The target was a DUF192 domain-containing protein from an Altiarchaeales archaeon, with the sequence: MPELPEGKTIVINENTYEVSFAETGMELMTGLKGVASLDPYAAMLFDFGMIMEVIMTPKGCLIPLDVAFISGDGKVEEIKTLDPANGFTQSSSMRVRYALEAPVGFFEQNGISVGDTISNL

The starting minibinder was: MEPEYEEIYLDGMSEEEIDEKFKEVFKKIKKNPDLIAILYFGDNVLVLSNPGGVDEDKVIERIEE

Modelled complex:
Amino acid sequence: MPELPEGKTIVINENTYEVSFAETGMELMTGLKGVASLDPYAAMLFDFGMIMEVIMTPKGCLIPLDVAFISGDGKVEEIKTLDPANGFTQSSSMRVRYALEAPVGFFEQNGISVGDTISNL
Amino acid sequence: MEPEYEEIYLDGMSEEEIDEKFKEVFKKIKKNPDLIAILYFGDNVLVLSNPGGVDEDKVIERIEE
């Protein structure tokens, strides 16, 4: 089971979350592929280091994930599902700096929606 | 004004070499708004570009061959 990158704290809707933090090329390229559990983290945060369009594939992921695409100012722009069973790619429809991948249902369970702002990015 | 595609295969590179390759790609993207970089590592694919230029259907065609 691959080791998760060293984490950090982010704030969503006044709640804090510990997330695994992917920022190096290898970390960004790997993501959550081959990972069966995010414990002890709630999610994985990807920082692309600049604003860009991103295409992600669920291939190699062991669990179904939701991905939030996040603008440079921390706004949640889209939330999409990465389903490893069918292999469909998911792209940001707009310019984003961050992605936050979490187990399916995480955003709904925590009341996190498109338009919400994430701090401490 | 035509998009410029750069396909980069990372297989066989060390983690340090992959990290350096990403730094190079980010610098190119910052300087070339028409660049679409497609990075491959095993079955993993990541597509990076400056905002406003990506034709998703054409990128997906390249990935799926």

All structures were computer models, and all effects on binding were predicted from them rather than measured.

The first candidate carried the binder mutations Phe41Asp/Gly53Asp, and predicted affinity increased. On the binder's second strand, Phe41 had rested against the target's Met26 and Met29, whereas aspartate reached only Met29. Asp53, in a binder loop, found no lasting partner, but binder Leu48 gained contact with target Phe48. The benefit may therefore have been indirect. With both mutations, this became the parent sequence, the design on which further changes were made.

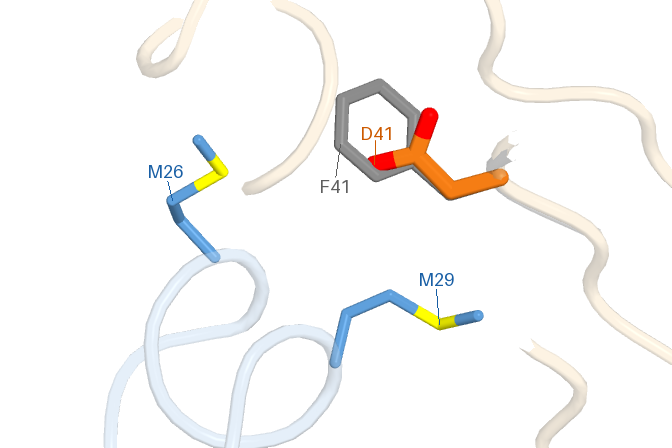
Phe41Asp beside target Met26 and Met29, with the old side chain in gray, the new one in orange and target residues in blue. Each close-up shows one of several predicted models, with close polar atoms joined by dashes; a bond that most other predictions lack is treated as absent in the text.

With Asn50Met, in the loop after the binder's third strand, computed binding went down. Asparagine had only grazed target Glu53, and methionine did no more than brush target Met50 and Ile51. Binder Leu46 picked up target Leu28, but Leu48 came away from target Phe48 and Val54, and Asp41 from target Met29. Those losses probably outweighed the gain, and the mutation was dropped.

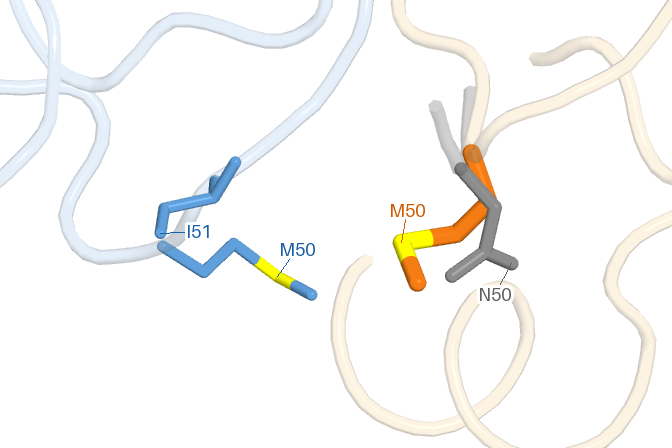
Asn50Met with the target's Met50 and Ile51.

Phe22Ser/Asp43Glu/Asn44Lys/Asn50Arg scored far below the parent sequence and was discarded. The candidate could not be placed reliably on the target, leaving only the old contacts as clues. Phe22, on the first helix, had covered target Gly25, Leu28 and Met29. Asp43 had lain against target Lys59, and Asn44 had hydrogen-bonded to the backbone of target Met29. Removing an aromatic ring from a greasy patch was a plausible cause, though it was not tested alone.

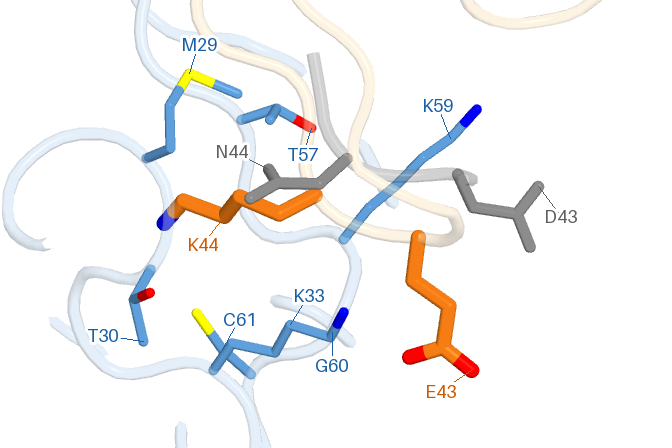
Asn44Lys and Asp43Glu among target Met29, Thr30, Lys33, Thr57, Lys59, Gly60 and Cys61.

Next, Phe26Tyr/Pro51Arg/Glu56Leu/Ile60Glu left predicted affinity essentially unchanged. On the first helix, Tyr26 kept the ring's contacts with target Met50 and Met52, adding packing and a backbone hydrogen bond at target Phe48. On the second helix, Leu56 removed a negative charge near target Glu53, and Glu60 hydrogen-bonded to target Thr89. However, the loop gave up the fit of Pro51 against target Ile51, Met52 and Arg95. Gains and losses may have cancelled, and the parent sequence stayed.

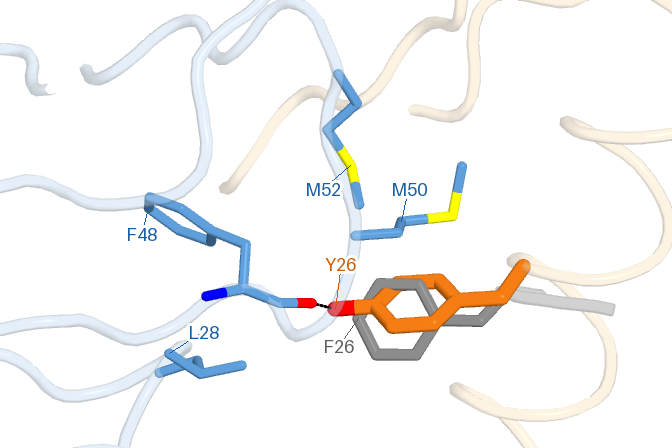
Phe26Tyr with target Leu28, Phe48, Met50 and Met52.

Glu15Asp/Ile18Trp/Lys30Val/Glu56Ile was predicted to impair binding severely, and gave no trustworthy bound arrangement. In the parent sequence, Glu15 and Ile18 on the first helix had both leaned on target Met26, and Lys30 on target Met50. Tryptophan might have been too bulky there, but any of the mutations could have contributed. None was kept.

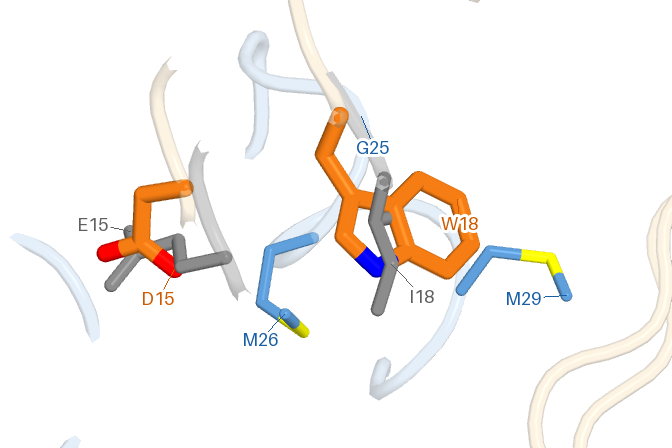
Ile18Trp and Glu15Asp near target Gly25, Met26 and Met29.

Phe26Tyr/Pro51Arg/Glu56Val/Ile60Asp scored above the parent sequence and replaced it. Tyr26 again bonded to the backbone of target Phe48, as a hydroxyl allows and a bare phenyl ring does not. Val56 sat against target Ser91 without the repulsive charge, and Asp60 hydrogen-bonded to target Thr89. Binder Ile29 also reached target Met52, and Leu46 reached target Leu28 and Phe48. Only positions 56 and 60 differed from the earlier tyrosine candidate, suggesting that a shorter side chain fitted better at one or both.

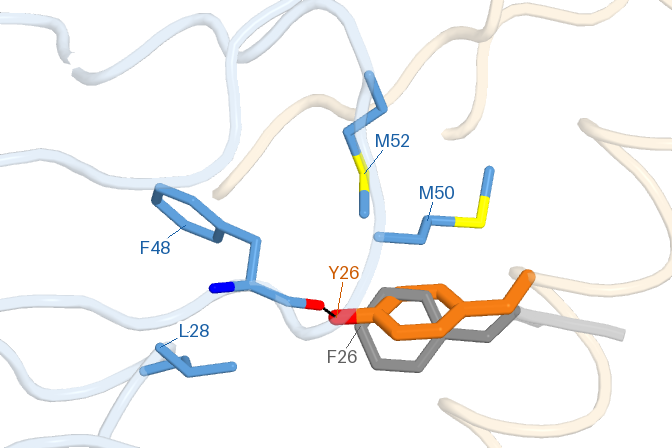
Target Leu28, Phe48, Met50 and Met52 around the binder's Phe26Tyr.

Leu46Val, on the third strand, sent computed binding sharply down. Leucine had spanned target Leu28, Met29 and Phe48, while valine, a carbon shorter, retained only Met29. Other packing disappeared too, including binder Ile29 on target Met52 and binder Leu48 on target Val54. This position apparently needed reach as well as hydrophobicity, and leucine stayed.

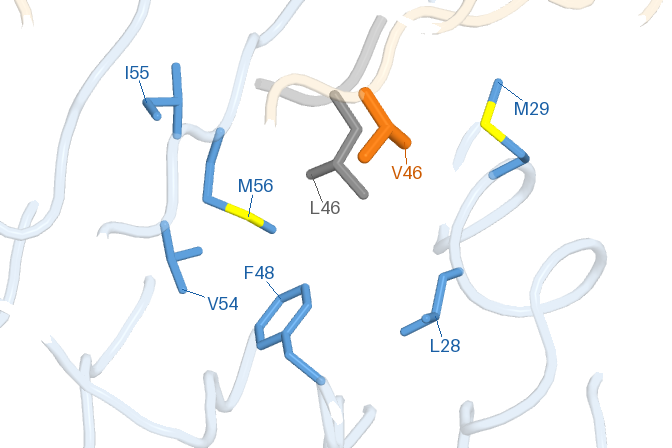
Leu46Val amid target Leu28, Met29, Phe48, Val54, Ile55 and Met56.

On the first helix, Lys30His was predicted to strengthen binding. Lysine had made only glancing contact with target Met50. Histidine settled against target Met50 and Met52 and hydrogen-bonded to the backbone of target Ile51. A compact ring with polar nitrogens seemed to suit a spot where methionines flanked accessible backbone, and the mutation was carried forward.

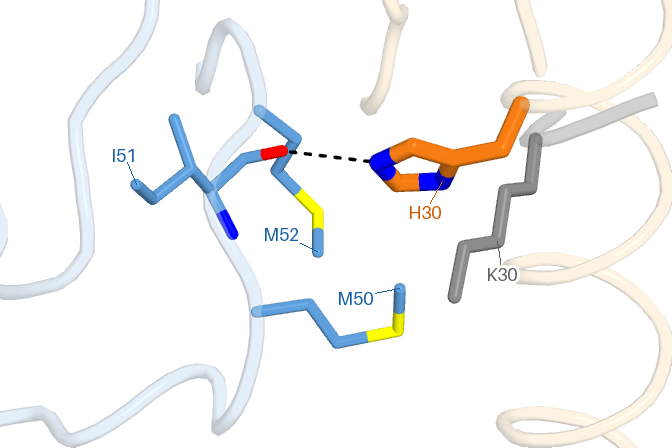
Lys30His alongside target Met50, Ile51 and Met52.

With Glu4Lys/Lys23Arg/Tyr40Phe/Glu64Asp, predicted affinity decreased steeply, and no dependable model of the complex emerged. Tyr40 had only skimmed target Met29, and the other three residues had no persistent contact with the target. The contacts did not explain the result, and the candidate was set aside.

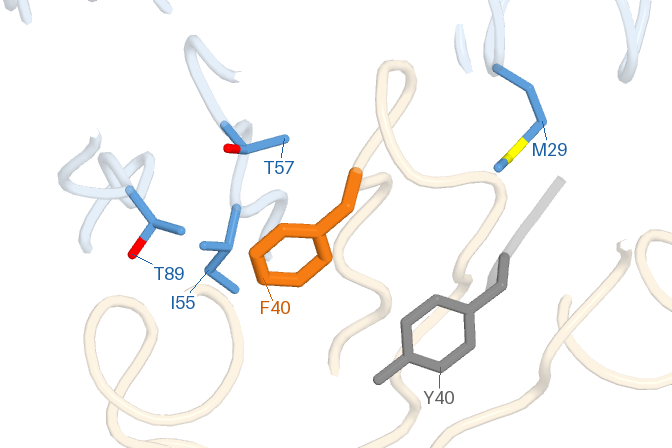
Tyr40Phe, overlaid on the parent sequence's pose, with target Met29, Ile55, Thr57 and Thr89.

His30Glu was predicted to weaken binding. Glutamate still lay against target Met50, but lost both the packing on target Met52 and the bond to the backbone of target Ile51. A carboxylate was probably a poor substitute for a ring beside these nonpolar side chains, so the parent sequence kept histidine.

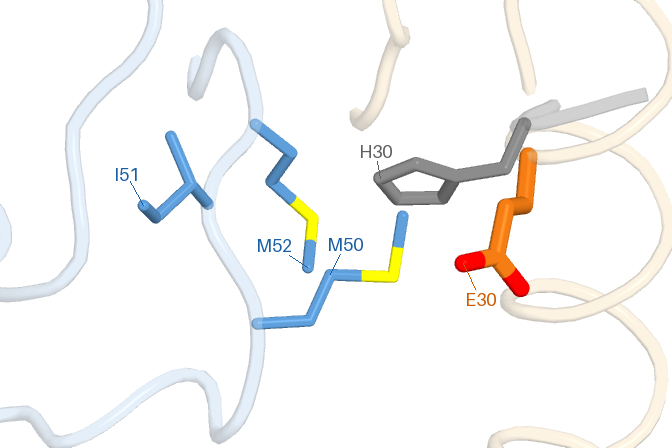
His30Glu next to target Met50, Ile51 and Met52.

Then came Ile29Leu/His30Leu/Asn50Met, and computed binding went up. Both leucines pressed on target Met50, although the histidine's hydrogen bond was gone and neither position touched target Met52 any longer. The binder's new Met50 covered target Met52 and Arg95, in place of the asparagine's hydrogen bond to that arginine. Asn50Met alone had scored below an earlier parent sequence, so either its value depended on its surroundings or the leucines compensated for it. All three mutations were adopted.

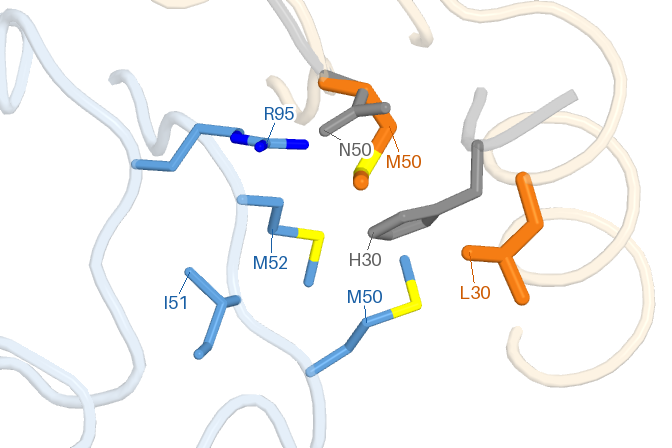
Asn50Met and His30Leu with target Met50, Ile51, Met52 and Arg95.

Glu15Val/Leu39Ile/Val54Ser/Asp60Pro scored far below the parent sequence. Positions 15 and 39 kept their respective target partners, Met26 and Met29. In the loop, Ser54 traded valine's packing on target Glu53 and Ile55 for a hydrogen bond to the backbone of target Ser93. Pro60 lost the bond to target Thr89 and may have strained the second helix. The binder also shifted, parting Phe22 from target Leu28 and Leu46 from target Phe48. The candidate went no further.

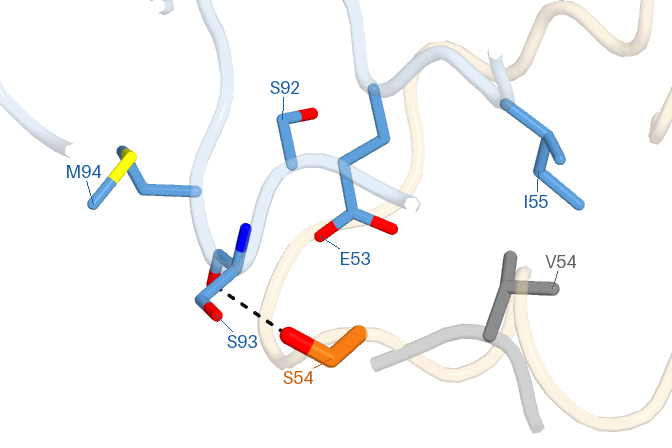
Val54Ser among target Glu53, Ile55, Ser92, Ser93 and Met94.

Predicted affinity decreased greatly with Phe22Asn/Arg51His/Asp60Ser, which was also dropped. Asn22 touched only target Gly25, abandoning the ring's contacts with target Leu28 and Met29. Ser60 preserved the hydrogen bond to target Thr89, and Arg51 had had little contact to lose. That made the missing phenylalanine the likeliest cause, in keeping with the candidate containing Phe22Ser, although neither isolated it.

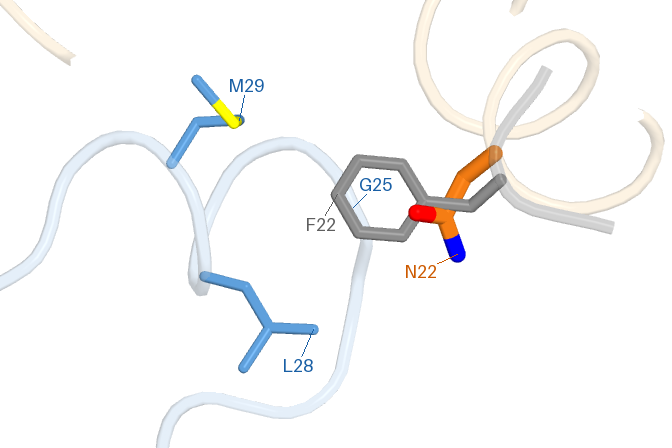
Phe22Asn facing target Gly25, Leu28 and Met29.

Val45Pro/Val54Thr was predicted to impair binding. Pro45, on the third strand, made firmer contact with target Thr57, and Thr54 added a hydrogen bond to target Glu53 while staying against target Ile55. Binder Asn44 and Ser49 gained hydrogen bonds as well, but Asn44 no longer packed against target Met29, nor Leu46 against target Phe48. The polar gains apparently did not repay the lost packing, and both valines remained.

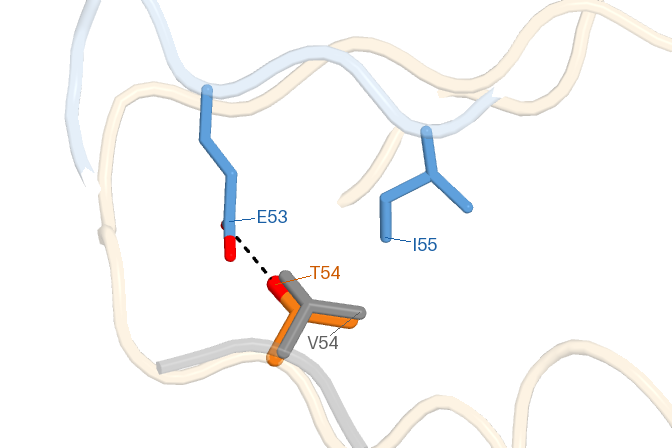
Val54Thr beside target Glu53 and Ile55.

With Val54Thr alone, computed binding went down by a wide margin, and the binder's placement became too uncertain to read contacts from. Threonine has nearly the shape of valine but replaces a methyl with a hydroxyl. Together with the other candidates altered here, this suggested a preference for a nonpolar side chain next to target Ile55. The parent sequence was retained.

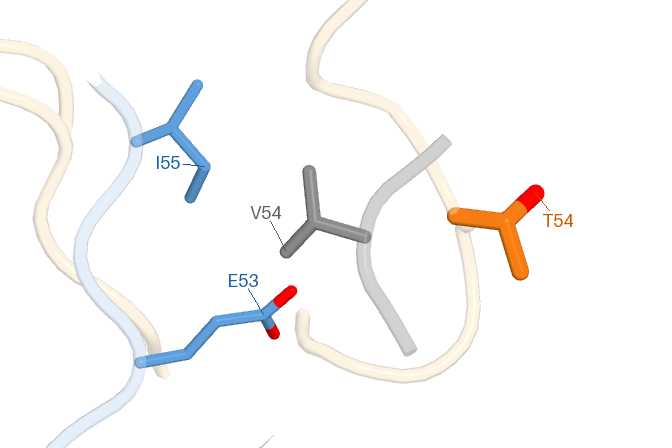
Val54Thr, superimposed on the parent sequence's pose, with target Glu53 and Ile55.

Tyr40Lys, on the second strand, was predicted to improve binding and joined the parent sequence. Both side chains made only fleeting contact with target Met29, and no contacts changed elsewhere, so the interface offered no explanation.

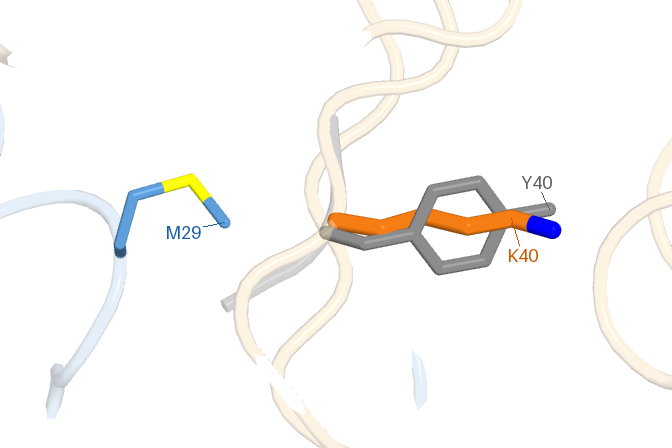
Tyr40Lys near the target's Met29.

Ile18Ser/Tyr26Val/Arg51Lys was predicted to weaken binding greatly and was rejected. Val26 kept target Met50 but lost target Phe48 and Met52, along with the backbone hydrogen bond. Ser18 held on to target Met26 but not Gly25, while position 51 stayed marginal. Binder Phe22 and Leu29 also lost their respective contacts with target Met29 and Met50. Shrinking two side chains probably loosened the first helix's whole binding face.

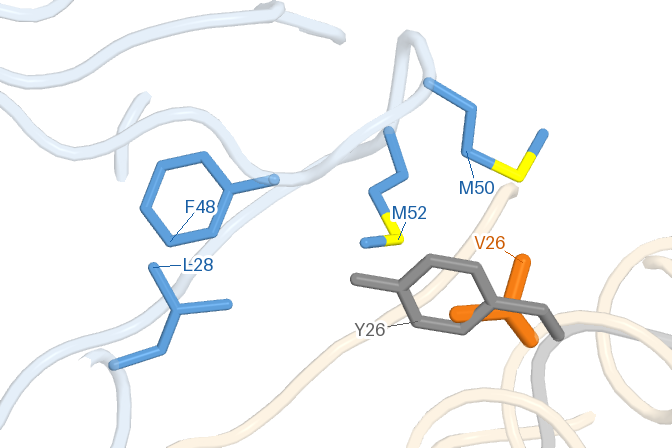
Tyr26Val with target Leu28, Phe48, Met50 and Met52.

Lys40Leu scored below the parent sequence, so lysine stayed. Leucine hardly met target Met29, just like lysine and tyrosine before it. The position may have favored a charged, water-loving side chain, but the contacts could not account for the difference.

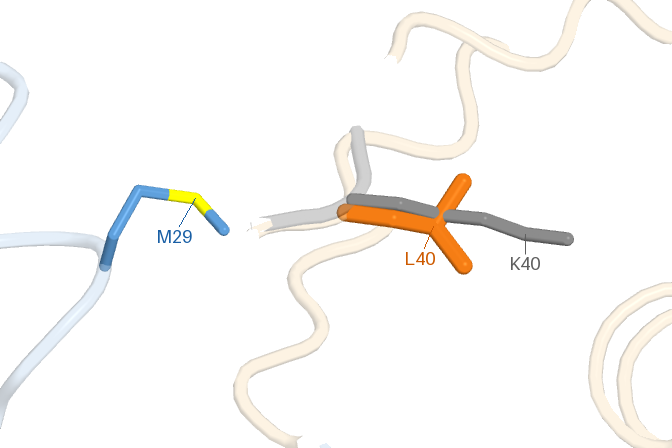
Lys40Leu near the target's Met29.

The best design overall was the one completed by Tyr40Lys, with a predicted affinity far above that of the start. It carried Phe26Tyr/Ile29Leu/Lys30Leu/Tyr40Lys/Phe41Asp/Asn50Met/Pro51Arg/Gly53Asp/Glu56Val/Ile60Asp, and its interface was modelled with confidence.

Its sequence was: MEPEYEEIYLDGMSEEEIDEKFKEVYKKLLKNPDLIAILKDGDNVLVLSMRGDVDVDKVDERIEE

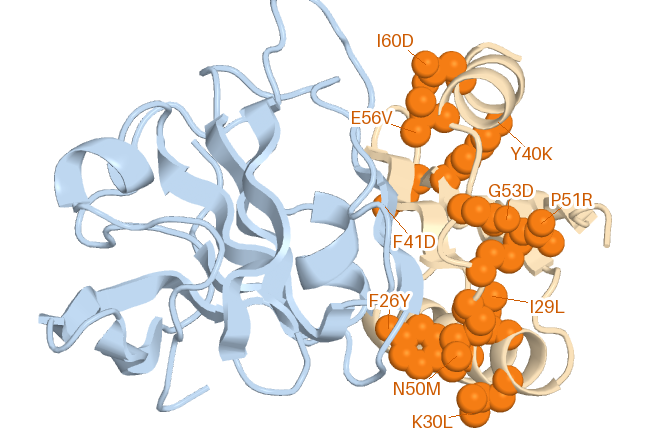
The whole final complex, with the target pale blue, the binder pale orange and side chains that differ from the start as orange spheres.

Against this target, the predictions favored a paired strand beside broad hydrophobic cover for the methionines. Binder Val47 and Ser49 made backbone hydrogen bonds with target Ile55 and Glu53. The target's helical patch of Gly25, Met26, Leu28 and Met29 was best served by sizeable nonpolar binder residues: Ile18, an aromatic Phe22, and Leu46, long enough to reach target Phe48 too. Around target Met50 and Met52, the favored arrangement combined binder Tyr26, bonded to the backbone of target Phe48, with binder Leu29, Leu30, Leu48 and Met50. Histidine also suited position 30.

At the edges, the predictions favored a nonpolar binder Val54 against target Ile55, a small uncharged residue at 56 together with Asp60 bonding to target Thr89, and lysine at 40. Binder Asp43 supplied a salt bridge to target Lys59. They argued against shortening Leu46, putting glutamate at 30 or making 54 polar and, less directly because those mutations came in groups, against small residues at 18, 22 and 26 or proline in the second helix. In these models, extra hydrogen bonds were no reliable substitute for lost hydrophobic packing.